User: A lone methionine lies among the leucines and charged residues of a site on my target, a CesT family type III secretion system chaperone from Oxalobacteraceae.

The target: MPKNIRLLLETRGVSVRECLRTDGRYSLAYDGGRLDVYPLAGGRLVLETMLAELPTETSQRRVMLESALRYSTSQMKIRQDTLAQTPAADALVLQCELDSTASLLDMEASVSQFLNAAERWRRVLRPTQKSESVPWQR

The starting 72-residue minibinder: SLKEDIAIALGFAKNVRKLMKGENGEEIKDIALKIVEEYEEEADSEGAKIFAFLLKKFVDKVIEEAEKELEQ

Predicted complex (target, then binder):
Amino acid sequence: MPKNIRLLLETRGVSVRECLRTDGRYSLAYDGGRLDVYPLAGGRLVLETMLAELPTETSQRRVMLESALRYSTSQMKIRQDTLAQTPAADALVLQCELDSTASLLDMEASVSQFLNAAERWRRVLRPTQKSESVPWQR
Amino acid sequence: SLKEDIAIALGFAKNVRKLMKGENGEEIKDIALKIVEEYEEEADSEGAKIFAFLLKKFVDKVIEEAEKELEQ
Repeated sequence: MPKNIRLLLETRGVSVRECLRTDGRYSLAYDGGRLDVYPLAGGRLVLETMLAELPTETSQRRVMLESALRYSTSQMKIRQDTLAQTPAADALVLQCELDSTASLLDMEASVSQFLNAAERWRRVLRPTQKSESVPWQR
Repeated sequence: SLKEDIAIALGFAKNVRKLMKGENGEEIKDIALKIVEEYEEEADSEGAKIFAFLLKKFVDKVIEEAEKELEQ
């Protein structure tokens, strides 16, 4: 774990040493959920967080996926985060990449912006508060 | 701008391609095509029509690529 991102996470009250998983990811709990941090080749880091479990009921799942894809278009003007799902299609996750050599200030801004973006995504994806349309009557 | 619109449309298509790798690829495809159709139908300016055209082109391409991968 690069020193700057470790320091940032520890100032948010998380022991990075205790968060290391056997798969090499650092998984950290915070008020808004869990944040995973793991390396890619070339000195890059991935930040990843779960946005929502996908519903098992087909109609509800399609509404959530539709909301996610629509919202992703609006967010591309601001951030180039990746929307993904688990291979079994049981959860949606948000990902972004960071340069592991970035300054502490740049890392702090990137992590904060990513977590804020994730919270905006979660508000859009909540089953009862999204812009759900009524069925067409014709 | 055109450059910004291209980047946004490419980003959407890349997300569609990535989501289609899950077990629910047909569901993602149907949703993506519905969204593209809505952009085409709701476009009421030259800029919106250009964006809808780019979106359709990139989404059609990534769907085609994803379906070819499933046939291998």

How do they meet?

Expert: The binder's first helix lies against the target's Met76 and the strand around Leu83, while its second follows the target helix from Arg61 to Thr73. All structures and binding effects here are computed, not measured. Mutated positions belong to the binder and their contact partners to the target. Each design is compared with the incumbent, the best so far.

User: In helix 1, Lys18 touches Thr82, Ala84 and Gln95, and Leu19 touches Leu69 and the strand. In helix 2, Ile28 meets Leu65 and Glu38 pairs with Arg70. Give a verdict on K18Y, L19M, I28Q and E38D: tighter, looser or the same?

Expert: Much looser, by prediction. Tyr18 keeps only Thr82, Met19 trades Leu69 for Leu92, and Asp38 still pairs with Arg70. Lost contacts at 18 and polar Gln28 against greasy Leu65 are plausible costs.

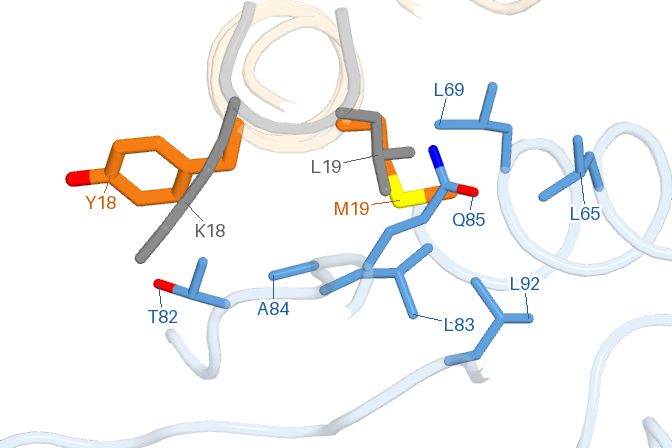
L19M and K18Y near the target's Thr82, Leu83 and Leu92, with old side chains gray, new ones orange and target residues blue. These views use one predicted model apiece and draw its polar contacts as dashes; the text goes by what most predictions agree on, which may be fewer bonds.

User: In the loop, Glu23 grazes Ala89 and Asn24 hydrogen-bonds to Gln85. Helix 2's Ile31 contacts Arg62, Leu65, Glu66 and Leu69. How do K18F, E23F, N24G and I31D change binding?

Expert: They severely erode predicted binding, and no reliable complex emerges. Charged Asp31 may be ill suited to a spot beside two leucines and Glu66.

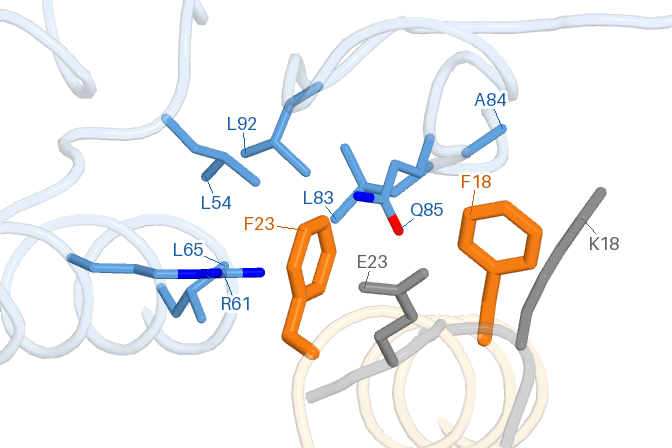
K18F and E23F with the target's Leu83, Ala84 and Gln85.

User: Helix 1's Ile8 rests on Met76 and Lys77, Asp30 brushes Arg62, Tyr39 rests on Thr73, and helix 3's Phe51 just reaches it. Weaker or stronger with I8W, D30I, Y39R and F51W?

Expert: Weaker, in the model. Trp8 reaches Thr73 and Met76, but the other three make no lasting contact. The binder's Leu19 also leaves Leu69, suggesting a disturbed fit.

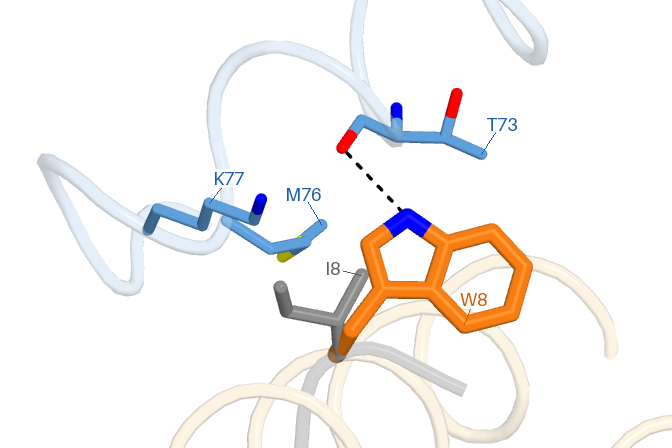
I8W with the target's Thr73, Met76 and Lys77.

User: Helix 1's Asn15 hydrogen-bonds to the Leu83 backbone. Suppose N15Q, L19I and E38Q are introduced. What happens?

Expert: Binding is expected to weaken. Gln15 keeps that bond, but Ile19 loses Leu69 and Ala84, and Gln38 only hydrogen-bonds to Arg70. Isoleucine's branching may fit this spot poorly.

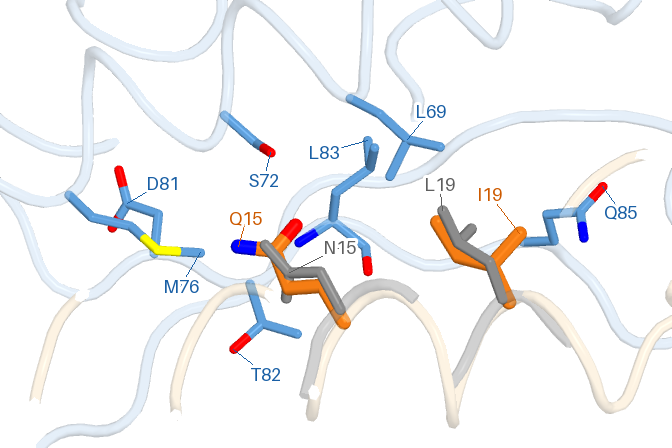
L19I and N15Q with the target's Leu69, Met76 and Leu83.

User: Glu4, early in helix 1, skims Lys77. Would a design with E4Y, I31L and E38Y beat the incumbent?

Expert: Probably not; it is predicted to fall far short. Tyr4 holds nothing, Tyr38 only grazes Arg70, and Leu31 loses Glu66 and Leu69. Shape may matter at 31 as well as hydrophobicity.

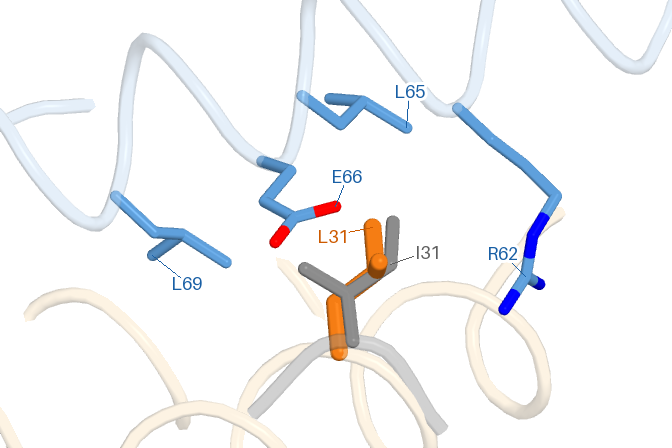
I31L with the target's Leu65, Glu66 and Leu69.

User: Helix 1's Ala7 and Lys14 have no steady partners, while Asn24 bonds to Gln85. Your verdict on A7G, K14R and N24Y?

Expert: Tighter, as modelled, so this becomes the incumbent. Tyr24 lies against Leu54 and Arg61, Arg14 hydrogen-bonds to Gln80, and Gly7 brushes it. The binder's Asp30 also pairs with Arg62. The ring and longer side chain probably extend the interface, though credit cannot be divided.

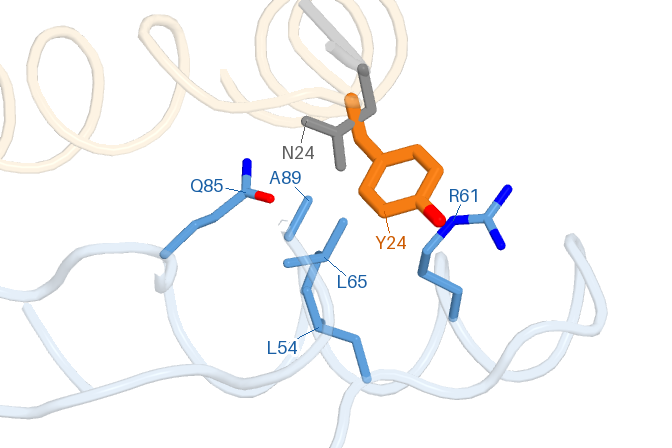
N24Y with the target's Leu54, Arg61 and Gln85.

User: Ile8 covers Met76, Arg14 holds Gln80, Asn15 holds Leu83, and helix 2's Glu27 pairs with Arg61. What do I8R, R14F, N15A and E27Q do?

Expert: They erode predicted binding. Arg8 leaves Met76 for the Thr73 backbone, Phe14 moves to Lys77, and Gln27 loses the salt bridge. Ala15 cannot hydrogen-bond through its side chain, which may loosen the hold on the strand.

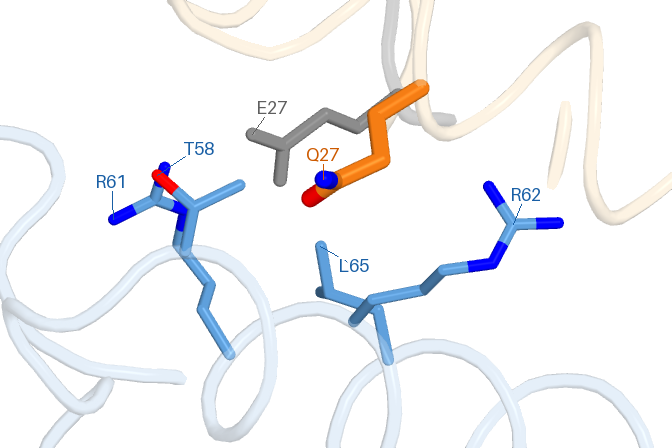
E27Q with the target's Arg61 and Arg62.

User: Glu23 now rests on Ala89, and helix 2's Ala32 grazes Leu69. Weaker or stronger with K18E, E23D, A32L and E38Y?

Expert: Far weaker, by computation. Leu32 gains Leu69, but the binder's Phe12 loses it, perhaps through crowding. Glu18 gives up all of lysine's partners, and Asp23 and Tyr38 hold nothing.

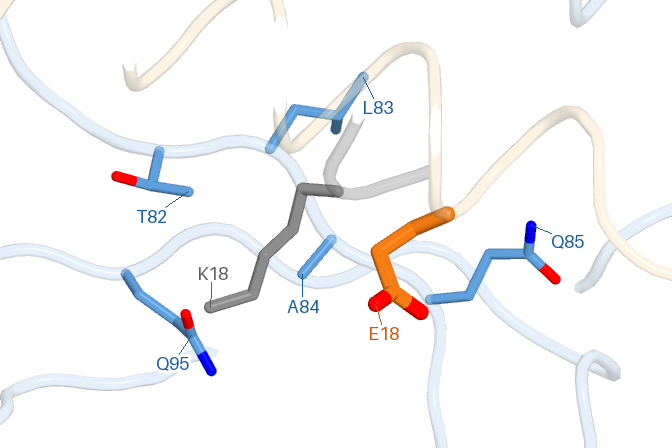
K18E with the target's Thr82, Ala84 and Gln95.

User: In helix 2, Lys34 pairs with Glu66, and Ile35 covers Leu69 and Arg70. Suppose L19F, E27Y, K34N and I35E go in?

Expert: Predicted binding would drop sharply, with no dependable arrangement left. Phe19 may be too bulky, and Glu35 would put a charge against Leu69.

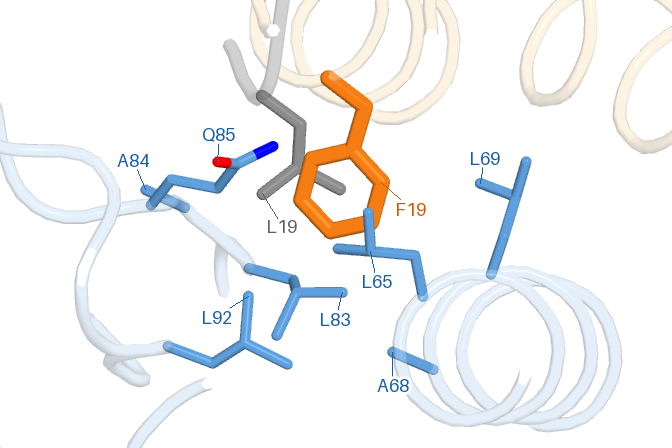
L19F with the target's Leu69, Leu83 and Leu92.

User: Asp30 and Lys34 hold salt bridges to Arg62 and Glu66. Would K18R, E23Q, D30L and K34L beat the incumbent?

Expert: Probably not; they are predicted to be even. Arg18 keeps Thr82 and Gln95, and Gln23 adds a backbone bond to Gln85. Both bridges vanish, so they may contribute little, as is common for exposed charge pairs.

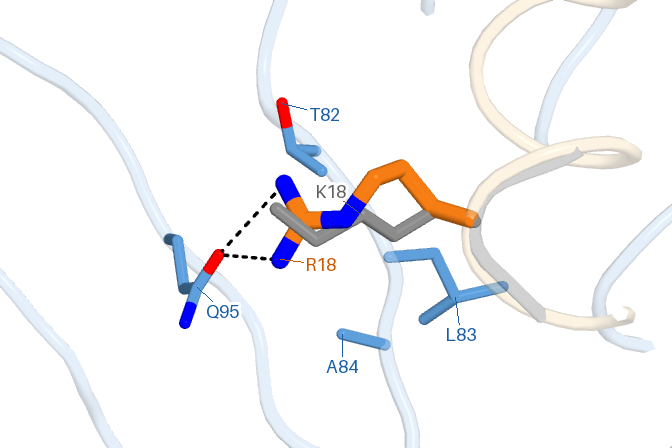
K18R with the target's Thr82 and Gln95.

User: Ile8 touches Met76 and Lys77, Lys21 has no regular partner, and Glu27 meets Arg61 and Arg62. A verdict on I8T, K21L and E27L?

Expert: About the same, as predicted. Thr8 keeps both partners and Leu21 stays free. Leu27 lies on Arg62 and Leu65, perhaps offsetting the lost bridge.

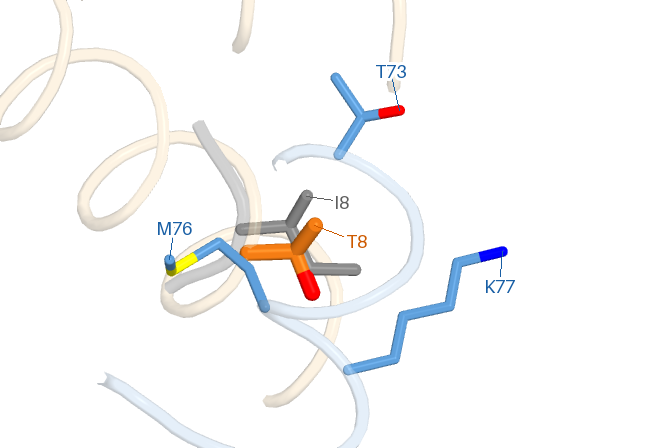
I8T with the target's Met76 and Lys77.

User: Helix 1's Phe12 covers Leu69 and Thr73, and Leu19 spans Leu69, Leu83 and Ala84. How do F12T, L19G and E27Q change binding?

Expert: They greatly erode it in the model. Thr12 keeps only Thr73, Gly19 only its backbone bond to Gln85, and Gln27 makes glancing contacts. Uncovering the target's Leu69 and Leu83 is the likely cost.

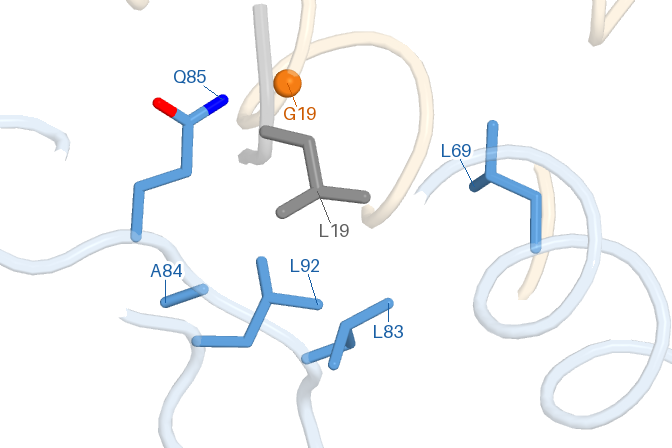
L19G with the target's Leu69, Leu83 and Ala84.

User: Tyr24 meets Leu54 and Arg61, Ile35 and Glu38 meet Arg70, and Tyr39 now skims Thr73. Weaker or stronger with Y24H, I35L, E38L and Y39W?

Expert: Neither, by prediction. His24 hydrogen-bonds to Arg61 and the Ala89 backbone, Leu35 still covers Leu69, and Trp39 reaches the target's tail around Trp136. These may balance Leu38's lost salt bridge.

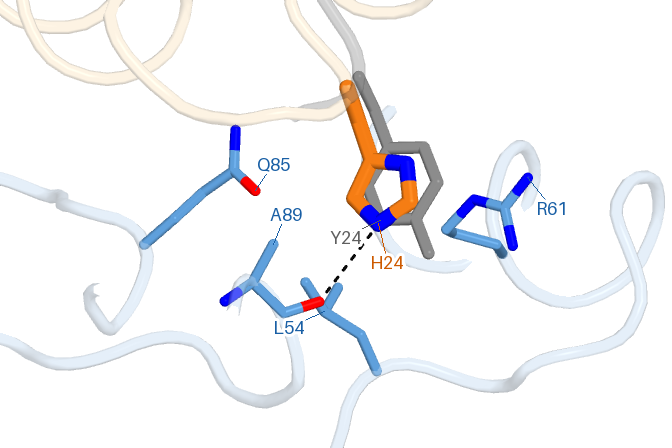
Y24H with the target's Arg61, Gln85 and Ala89.

User: Asn15 touches Thr82 and Leu83, while helix 1's Arg17 has no lasting contact. Suppose I8T, N15S, R17K and E27L are introduced?

Expert: Little change is expected. Thr8 keeps Met76, Lys17 stays free, and Leu27 again finds Leu65. Ser15 preserves the bond to the Leu83 backbone, so a hydroxyl apparently suffices.

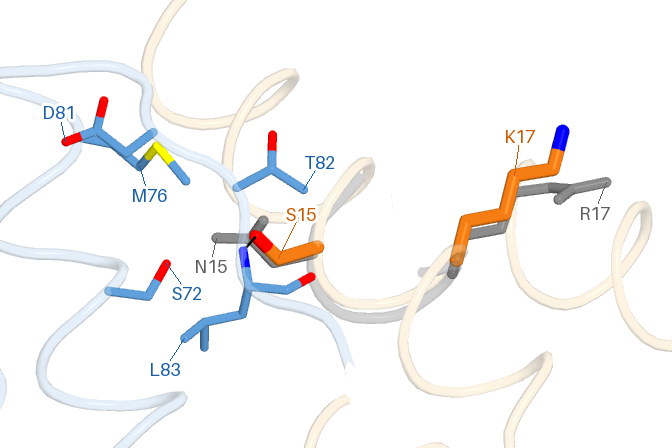
N15S and R17K with the target's Thr82 and Leu83.

User: Leu19 sits on Leu69 and the strand, Glu23 on Ala89, and Glu27 by Arg61. Would L19M, E23Q and E27Q beat the incumbent?

Expert: Probably not; the prediction is a tie. Met19 loses Leu69 but reaches Gln85 and Leu92, Gln23 keeps Ala89, and Gln27 makes only light contact. Flexible methionine seems an adequate filler, so it hardly explains the first design's drop alone.

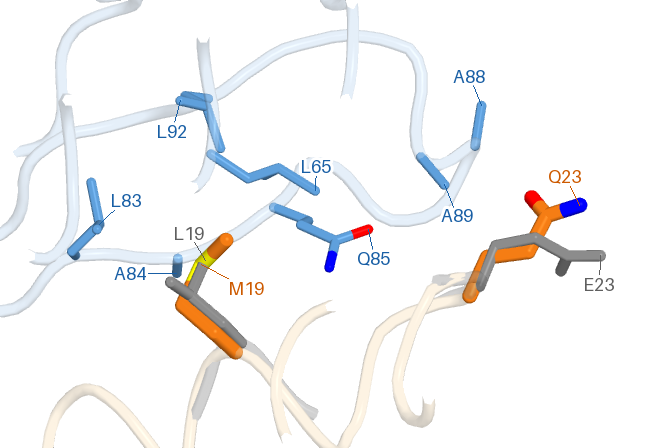
L19M and E23Q with the target's Gln85, Ala89 and Leu92.

User: Glu4 is now free, Asn15 holds Leu83, Glu23 touches Ala89, and Glu38 pairs with Arg70 but lies near Glu66. Your verdict on E4Q, N15S, E23P and E38D?

Expert: Tighter, by prediction, and all four carry forward into the new incumbent. Gln4 brushes Lys77, Ser15 keeps its bond, and Pro23 keeps Ala89. Shorter Asp38 holds Arg70 while clearing Glu66. Less repulsion and a stiffer loop may help, but neither is isolated.

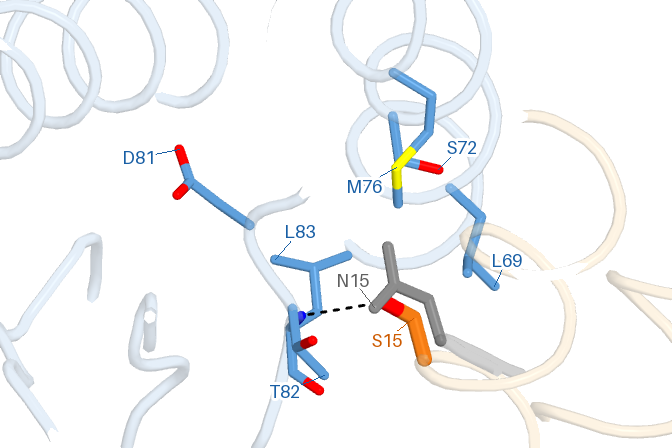
N15S with the target's Ser72, Thr82 and Leu83.

User: Arg14 now hydrogen-bonds to Thr82, while Ile8, Asp30 and Lys34 keep their partners. What do I8W, R14L, D30E and K34R do?

Expert: They leave predicted binding about as it is. Trp8 covers Met76 and Lys77, Leu14 touches Thr82 without the bond, and both salt bridges persist. Similar coverage and unchanged charge pairs probably explain the tie.

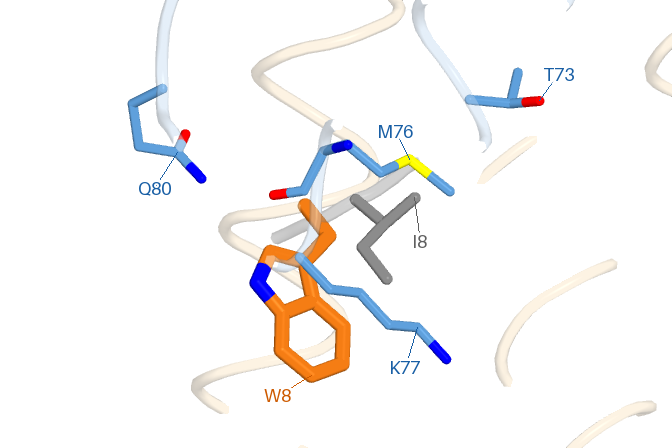
I8W with the target's Met76 and Lys77.

User: Asp30 pairs with Arg62, and the binder's Glu64 and Lys68, in helix 3, have no steady target contact. Weaker or stronger with D30E, E64K and K68E?

Expert: Neither, as computed. Glu30 keeps the bridge, and the swapped charges stay off the interface.

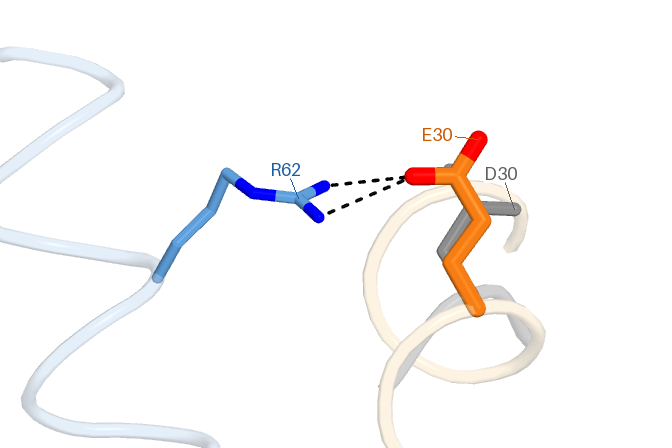
D30E with the target's Arg62.

User: Arg14 and Lys18 both touch Thr82, and Lys18 also reaches Ala84 and Gln95. Suppose R14I, K18R and D30E go in?

Expert: Binding is predicted to weaken. Ile14 loses its hydrogen bond and Arg18 loses Ala84, yet Arg18 gains a salt bridge to Glu97 and Glu30 keeps Arg62. Similar changes were tolerated earlier, so the contacts do not explain this.

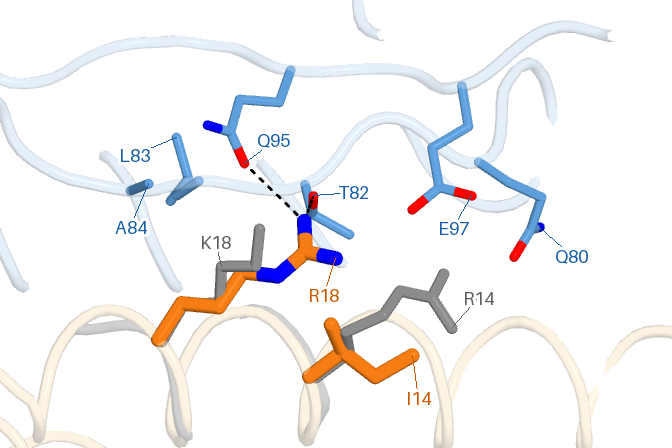
K18R and R14I with the target's Thr82, Gln95 and Glu97.

User: Which design is best overall?

Expert: The one carrying A7G, K14R and N24Y plus E4Q, N15S, E23P and E38D. It is predicted to bind better than the start, with a confidently modelled interface.

Its sequence: SLKQDIGIALGFARSVRKLMKGPYGEEIKDIALKIVEDYEEEADSEGAKIFAFLLKKFVDKVIEEAEKELEQ

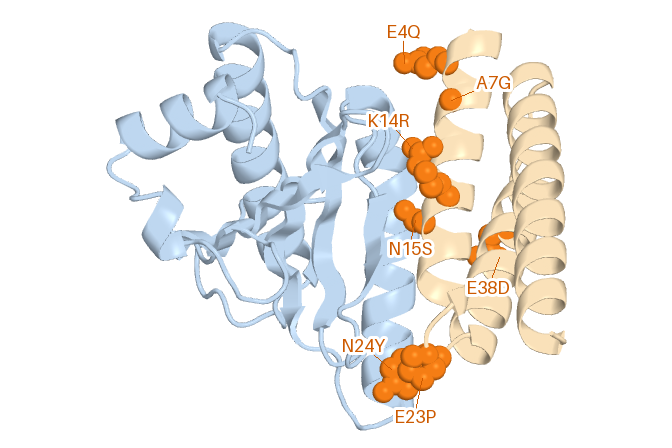
The final complex, with the target pale blue, the binder pale orange and side chains that differ from the start as orange spheres.

User: What does this target want from a binder?

Expert: The predictions favor hydrophobic cover over the target's Leu65, Leu69 and Leu83, supplied by the binder's Phe12, Leu19, Ile28, Ile31 and Ile35, with methionine tolerated at 19 and leucine at 35. Along the target's strand, they favor a small hydrogen-bond donor at binder position 15 and lysine at 18. The best design also has a ring at 24 against the target's Leu54 and Arg61, and aspartate at 38 facing Arg70. Binder positions 8, 27, 30 and 34 are more forgiving.

Although the mutations always came in groups, the predictions argue against acids at 18, 31 or 35, aromatics at 18 or 19, and shrinking 12 or 19.